The target is an FeS cluster biogenesis domain-containing protein.

Target sequence: MVIQVTETAKKHIESLAGSESAIIRLAYDSEGCGCGVNGLPALWIVSAKEADDVEIQSHHLHFIIHRLQAVFFEEQLYLDSEKNYPSFRLSGDGQLYGQNIRLVDKR

Starting nanobody, numbered sequentially along the chain: QLQLVESGGGLVQAGGSMRLSCAASGTISLNIMGWHRQAPGKQRELVAKISSTSTYYDDSVKGRFTISRDNTKNTVYLQMNSLKVEDTAVYYCAAADYSGGLTAYWGQGTQVTVSS

Folding the sequences together gives this model.
């Protein structure tokens, strides 16, 4: 999996995280989620990679995803944001995964 | 409501071939479908996934396994060739529908046993 992050999105993440080395989890946010439960893509700042996390390759920042959720996304992802507000849009080559995604600090 | 039903598992000798099928019941726009497996004593792992734009294979199955789909039947297939004892696992179908947000689905699994 690869994620391309626009310069605008990178700057918003670094500002909110307070670091260029922040770890960002791409999550499927549906509290109590089981198979067949509707949810939304989410971006979480986390303190550390956990045993079930796998890397998403990126030129900047450190992105991870739960190994069981990787199947739900395309291999090539794009992350963009609004110019003046940290509201994110996640897409792939054939799919828009979500828009108006917020970055949540879970550290 | 929607269910993923795996079929085609069973017992096969090493070096043999087997084809798994996973059919989705109901009408949904399945954007991504894939297969995981869980070997005895191991964690569930991604084997392959397919979208309209790409396929992915775990390195341990590249060149031996082929994922394909039939969109007219909402069915994904896993053709497994040159099977090894290490391929013994429960194989799980997975799918994602993005029509109203992200809805994730898992099948109940089918056993594949490769004997030496």
């Amino acid at each position: 999996m690869v994620i391309q992050v626009t310069e605008t999105a990178k700057k918003h993440i670094e500002s909110l995280a307070g670091s260029e080395s922040a770890i960002i989890r791409l999550a499927y946010d549906s509290e109590g989620c089981g198979c067949g439960v509707n949810g939304l893509p989410a971006l979480w700042i986390v303190s550390a990679k956990e045993a079930d996390d796998v890397e998403i390759q990126s030129h900047h920042l450190h992105f991870i995803i739960h190994r069981l959720q990787a199947v739900f996304f395309e291999e090539q992802l794009y992350l963009d944001s609004e110019k003046n507000y940290p509201s994110f849009r996640l897409s792939g080559d054939g799919q828009l995964y979500g828009q108006n995604i917020r970055l949540v600090d879970k550290r | 409501q929607l269910q993923l039903v795996e079929s085609g598992g069973g017992l096969v000798q090493a070096g043999g071939s087997m084809r798994l099928s996973c059919a989705a019941s109901g009408t949904i726009s399945l954007n991504i479908m894939g297969w995981h497996r869980q070997a005895p004593g191991k964690q569930r792992e991604l084997v392959a996934k397919i979208s309209s734009t790409s396929t992915y294979y775990d390195d341990s199955v590249k060149g031996r396994f082929t994922i394909s789909r039939d969109n007219t039947k909402n069915t994904v297939y896993l053709q497994m060739n040159s099977l090894k004892v290490e391929d013994t696992a429960v194989y799980y179908c997975a799918a994602a529908d993005y029509s109203g947000g992200l809805t994730a689905y898992w099948g109940q699994g089918t056993q594949v046993t490769v004997s030496s």

All structures and binding effects here are computed, and it would take experiments to confirm them.

The first variant, S51D/Y56W/T103V, is predicted to bind more weakly than the starting nanobody. In the starting CDR2, S51 grazes the target's E74 and Y56 rests against its E75, while T103 in CDR3 touches target G36 and hydrogen-bonds to target N38. Valine cannot make that bond, and aspartate would bring negative charge near an acidic patch. The variant has no reliably modelled pose, so both explanations are tentative. The starting sequence remains the current lead.

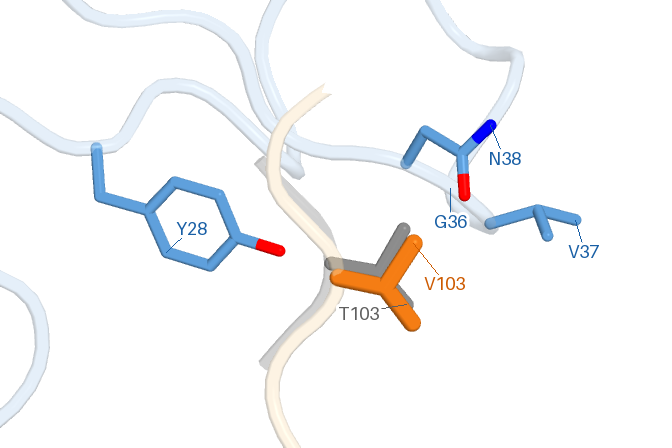
T103V near target Y28, G36, V37 and N38, with the old side chain in gray, the new one in orange and target residues in blue. Dashes in these pictures mark polar contacts in a single prediction; the text follows the consensus of the predictions, so the two can differ.

For I32T/L102F, the predicted effect is positive. In CDR1, I32 lies against target F73 and E74, whereas the smaller threonine contacts F72 and F73 and hydrogen-bonds to the F72 backbone. In CDR3, F102 keeps leucine's contact with target Y28 and its backbone bond to G39, loses a hydrogen bond to Y28, and reaches F72. Binder A94 now meets F72 too. Closer enclosure of this target ring may explain the gain, though neither mutation can be credited alone. Both are carried forward.

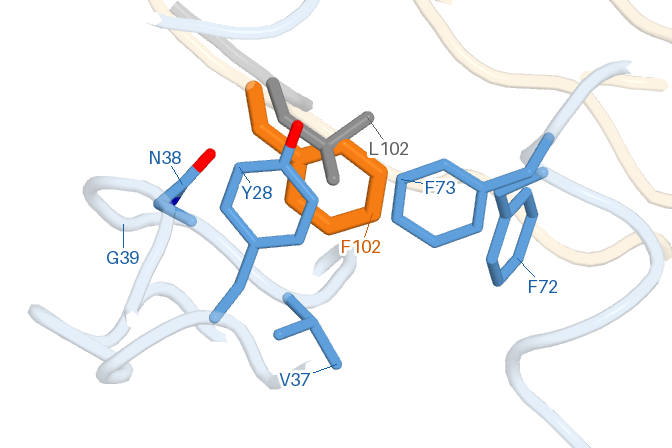
L102F among target Y28, G39, F72 and F73.

G34A/Y98A/F102I is predicted to bind much more weakly than the current lead. Before the change, binder G34 lightly touches target V71, binder Y98 bonds to the target's F72 backbone and lies along Q95 and Y97, and binder F102 meets target Y28 and F72. Removing both aromatic rings from CDR3 plausibly costs much of the buried surface, but the new complex is too uncertain to inspect.

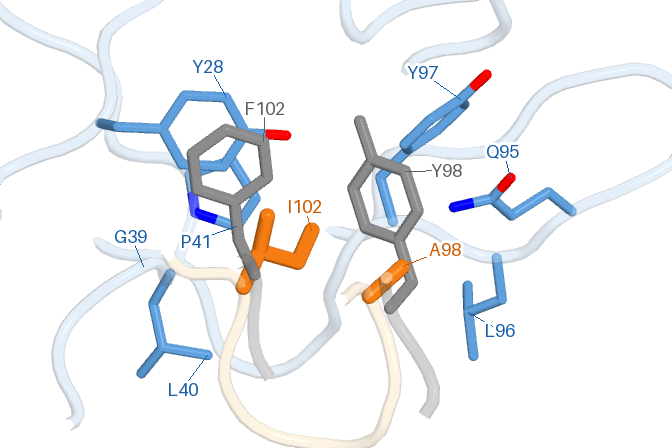
F102I and Y98A with target Y28, G39, Q95 and Y97.

The single mutation T103Y has a strongly negative predicted effect. In the current lead, T103 only brushes target V37 and N38. Tyrosine settles against N38, and elsewhere binder T32 loses its hydrogen bond to the target's F72 backbone. A bulky ring may be hard to accommodate beside this target loop, although these modest contact changes do not account for so large a loss.

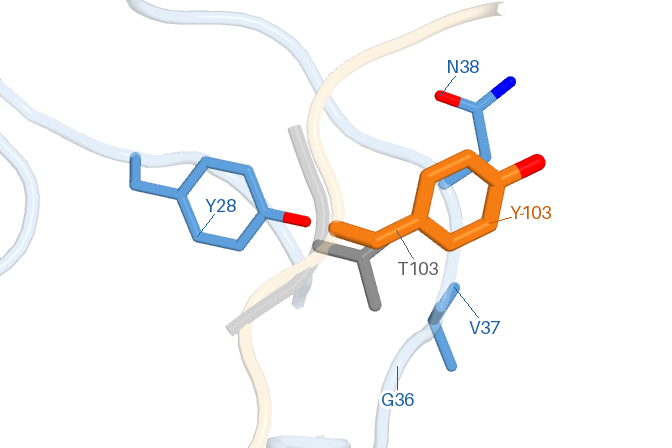
T103Y beside target Y28, G36, V37 and N38.

With Y98F, the nanobody is predicted to bind more tightly. Removing the hydroxyl costs this CDR3 residue its hydrogen bond to the target's F72 backbone, and binder T32 loses its bond there as well. In exchange, F98 keeps target Q95 and Y97 as neighbours and adds Y28, F72 and F73. The likely lesson is that, in such aromatic surroundings, a well-seated nonpolar ring can be worth more than a hydrogen bond. Y98F joins the current lead.

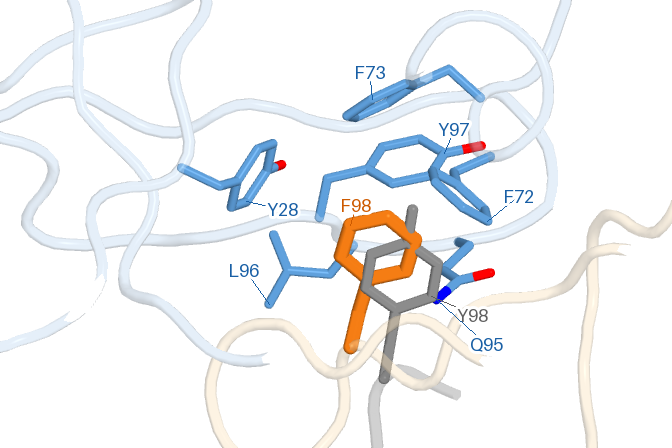
Y98F among target Y28, F72, F73, Q95 and Y97.

The predicted effect of I28V/T103K/A104F is strongly negative. Binder position 28, in CDR1, has no lasting target contact with either side chain. In CDR3, lysine touches target N38 without the hydrogen bond that T103 makes in the current lead. A104 sits against target F72, and the much larger phenylalanine also reaches Y28 and Q69. The nanobody shifts, with its K49 exchanging a bond to the target's A70 backbone for one to V71. Bulk at 104 may be pushing the interface out of register.

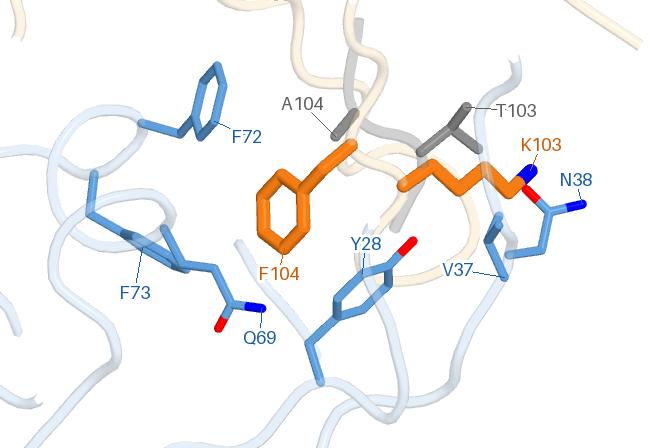
A104F and T103K with target Y28, N38, Q69 and F72.

S29R/L30F/S99A is predicted to bind more tightly. Positions 29 and 30 lie in CDR1 and position 99 in CDR3, and none holds a steady contact with the target before or after mutation. Elsewhere, binder N31 loses its hydrogen bond to target Q95, so the contacts do not explain the gain. An indirect effect on loop shape is possible. All three mutations are carried forward.

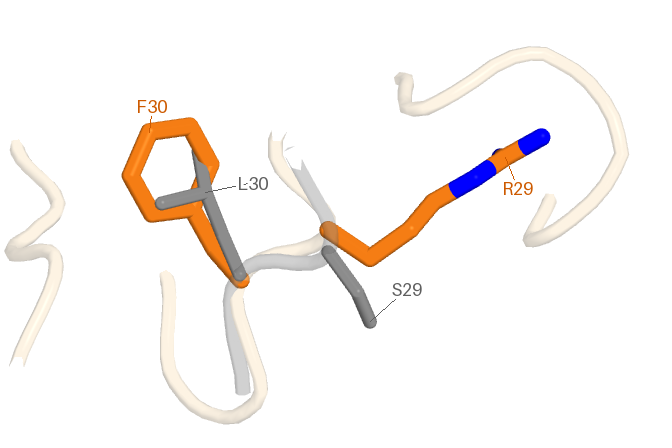
S29R and L30F, with no target residue near enough to be drawn.

For T53V/Y56D/F98L, the prediction is much weaker binding. In CDR2, valine stays against target D93 and adds G94, but lacks the hydroxyl that bonds T53 to target E74. Aspartate at 56 puts a negative charge beside target E75, where tyrosine offers a neutral ring. Leucine at 98 gives up target F72, F73, Q95 and Y97 for a glancing contact with L96. Each change is chemically unfavorable, and their shares of the loss cannot be separated.

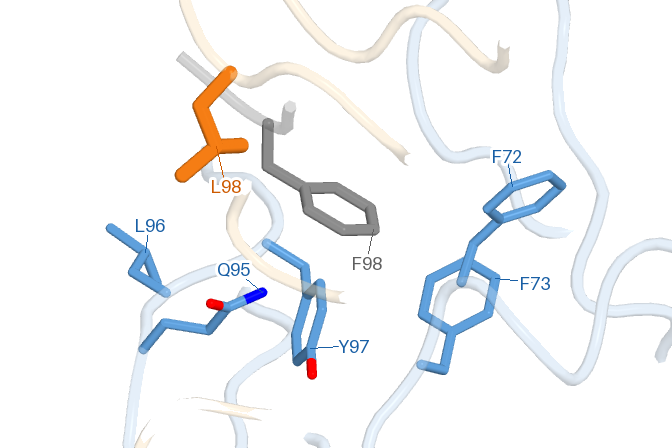
F98L with target F72, F73, Q95, L96 and Y97.

G100S/T103K leaves predicted binding essentially unchanged. In CDR3, G100 skims target L40 and T103 hydrogen-bonds to target N38, while neither replacement keeps a steady contact. Binder F98 also parts from target Q95. Unless serine somehow compensates, the bond to N38 appears dispensable, which makes T103K a less likely cause of the loss with I28V/T103K/A104F. The current lead is kept.

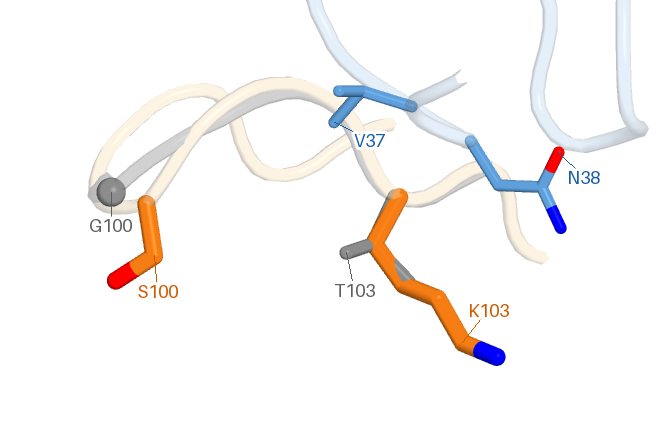
T103K and G100S near target V37 and N38.

Y56R/F98Y has a strongly negative predicted effect. Arginine in CDR2 keeps tyrosine's contact with target E75 and adds a salt bridge to it. Tyrosine at 98 regains its bond to the target's F72 backbone but loses the nonpolar contacts with F72 and F73. The earlier Y98F result suggests that the reversal contributes, and arginine may carry its own cost. Added polar interactions do not guarantee a better design.

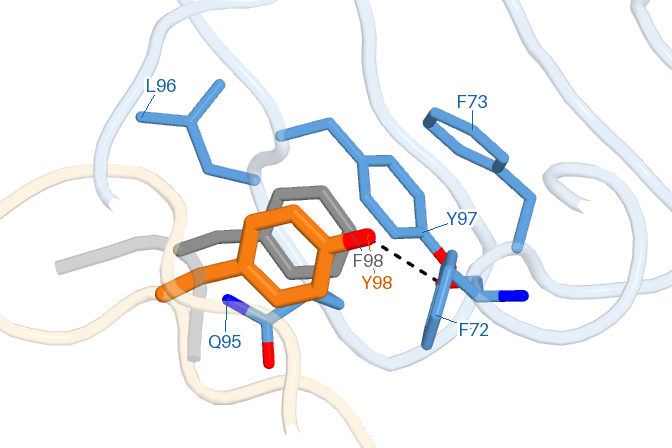
F98Y beside target F72, F73, Q95 and Y97.

N31T/T103W is predicted to bind far more weakly. In the current lead, N31 in CDR1 leans on target Q95, and T103 bonds to target N38. The variant cannot be placed on the target with confidence, so its contacts are unknown. Tryptophan may share the difficulty that tyrosine has at 103, although a contribution from N31T cannot be excluded.

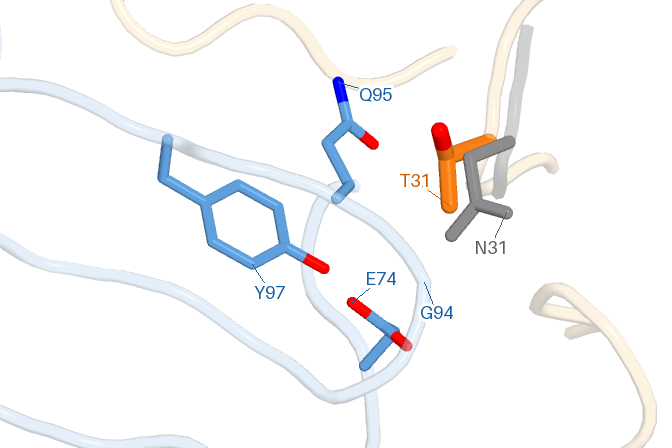
N31T, laid onto the earlier design's pose, with target E74, G94, Q95 and Y97.

With N31Y/A94M/T103Q, the predicted effect is strongly negative. Besides altering the residues that face target Q95 and N38, this variant enlarges A94, whose methyl group fits against V71 and F72 on a target helix. There may be too little room for methionine at this spot at the base of CDR3, but no dependable pose is available to check the idea.

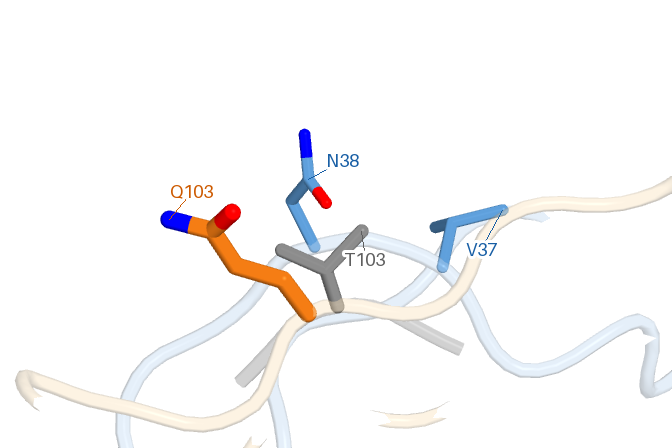
T103Q next to target V37 and N38.

A99S/A104F is predicted to bind much more weakly. Binder position 99 has no steady contact either way, while F104 again extends beyond target F72 to Y28 and Q69. Binder K49 again trades its bond to the target's A70 backbone for one to V71, and framework residues H36 and R44 lose their contacts with target V71 and L68, respectively. New contacts, including a bond from binder N31 to target Q95, evidently do not compensate. The recurring disturbance suggests that 104 should stay small, though A104F is not tested alone.

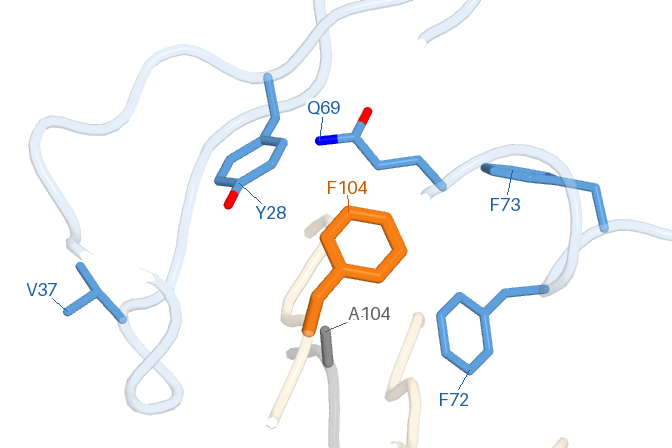
A104F among target Y28, V37, Q69, F72 and F73.

The predicted effect of K49L/Y56V/F102N is strongly negative. K49 in CDR2 hydrogen-bonds to the target backbone at A70 and F73, lies against V71 and forms a salt bridge with E75. Leucine can supply none of those polar interactions. Valine removes the ring beside target E75, and asparagine puts a small polar group where F102 meets target Y28 and F72. These losses are inferred from the current lead, since the variant's binding geometry is unresolved.

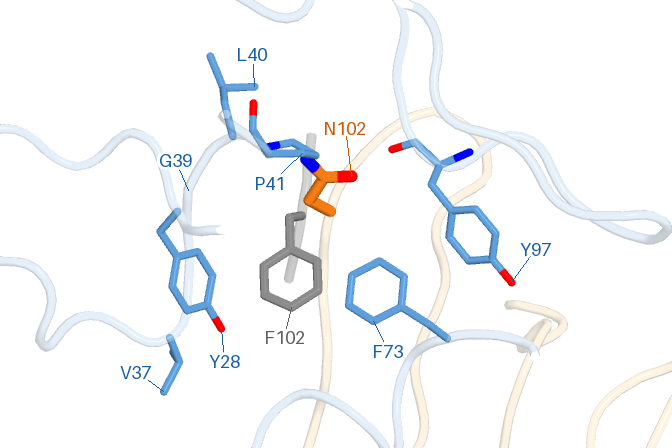
F102N, laid onto the earlier design's pose, with target Y28, G39, F73 and Y97.

T32M/Y56H/Y105L is expected to bind far more weakly. Methionine extends the reach of binder position 32 from target F72 to F73 and E74, and histidine preserves the contact with target E75. In CDR3, leucine swaps a faint contact with target F72 for a firmer one with G36. Meanwhile CDR2 loosens: T53 lets go of target E74 and D93, and S54 of target E75. Local gains may therefore come at the expense of a neighbouring loop.

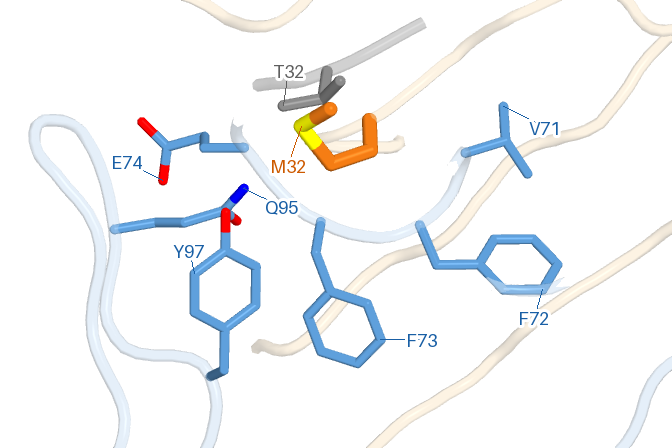
T32M with target V71, F72, F73 and E74.

For T32F/A94F/T103S, the predicted effect is strongly negative. Binder T32 and A94 are small residues that both already touch target F72, so two added rings could crowd that part of the helix. Serine at 103 retains a hydroxyl that could in principle bond to target N38. Crowding seems the likelier cause, but without a trustworthy model of the complex it remains a guess.

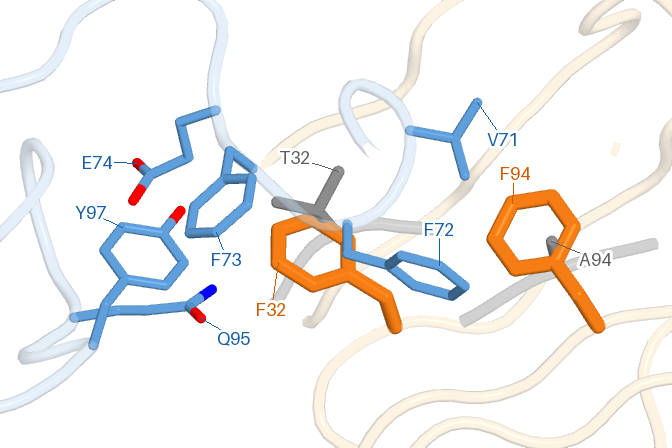
T32F and A94F around target V71, F72, F73 and E74.

G34H/T103V is predicted to bind much more weakly. In CDR1, G34 scarcely reaches target V71, whereas histidine presses against both V71 and F72. At the same time, binder T32 loses target F72, and binder K49 loses target V71 and its bond to the A70 backbone. Valine at 103 replaces the hydrogen bond to target N38 with light contacts to V37 and N38. Histidine may be displacing its neighbours from the helix, though its effect is not isolated.

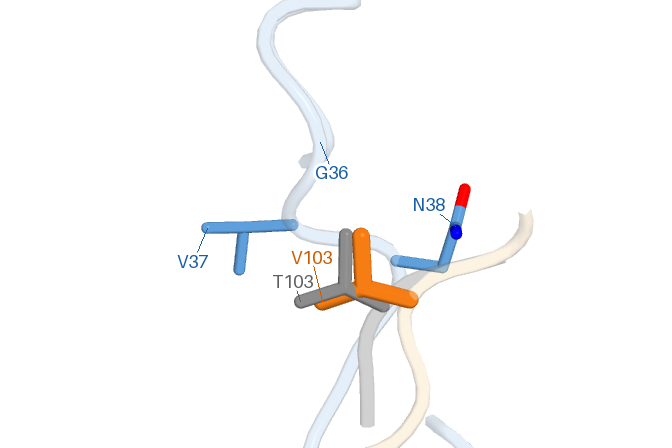
T103V beside target G36, V37 and N38.

The best design overall is the current lead, S29R/L30F/I32T/Y98F/S99A/L102F. It is predicted to bind much more tightly than the starting nanobody, and its interface is modelled with confidence.

Final sequence: QLQLVESGGGLVQAGGSMRLSCAASGTIRFNTMGWHRQAPGKQRELVAKISSTSTYYDDSVKGRFTISRDNTKNTVYLQMNSLKVEDTAVYYCAAADFAGGFTAYWGQGTQVTVSS

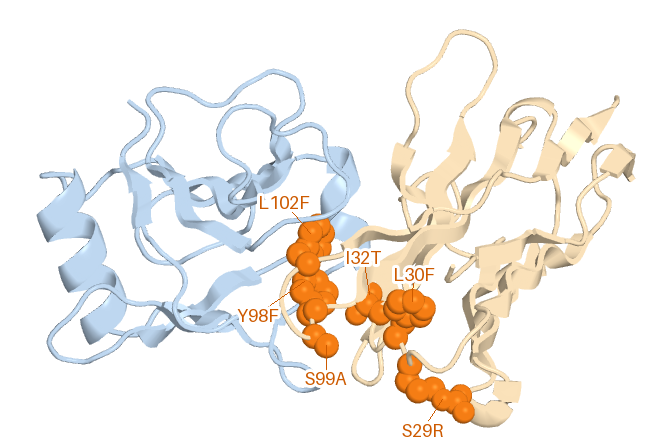
The whole final complex, with the target in pale blue, the binder in pale orange and the side chains that differ from the start as orange spheres.

The predictions favor a binder that closely surrounds the target's hydrophobic V71, F72 and F73 and reaches its Y28 and Y97. Phenylalanine suits binder positions 98 and 102. The evidence is clearest at 98, where it is tested alone, while F102 arrives together with the compact T32. Small residues appear preferable at binder positions 32, 34, 94 and 104, since every variant that enlarges them fares much worse, albeit alongside other mutations. Framework residues H36, L46 and W106 cover the same target helix but are untested.

On the polar side, the favored design keeps binder K49 for its backbone bonds and its salt bridge to target E75, the T53 hydroxyl facing target E74, and Y56 against target E75. Threonine serves at binder position 103, where lysine also seems tolerated. Binder R29, F30 and A99 help as a group, for reasons the contacts do not reveal. The predictions argue against large rings at 103, negative charge beside the target's E74 and E75, loss of the aromatic rings at 98 and 102, and added bulk that wins local contacts while dislodging others.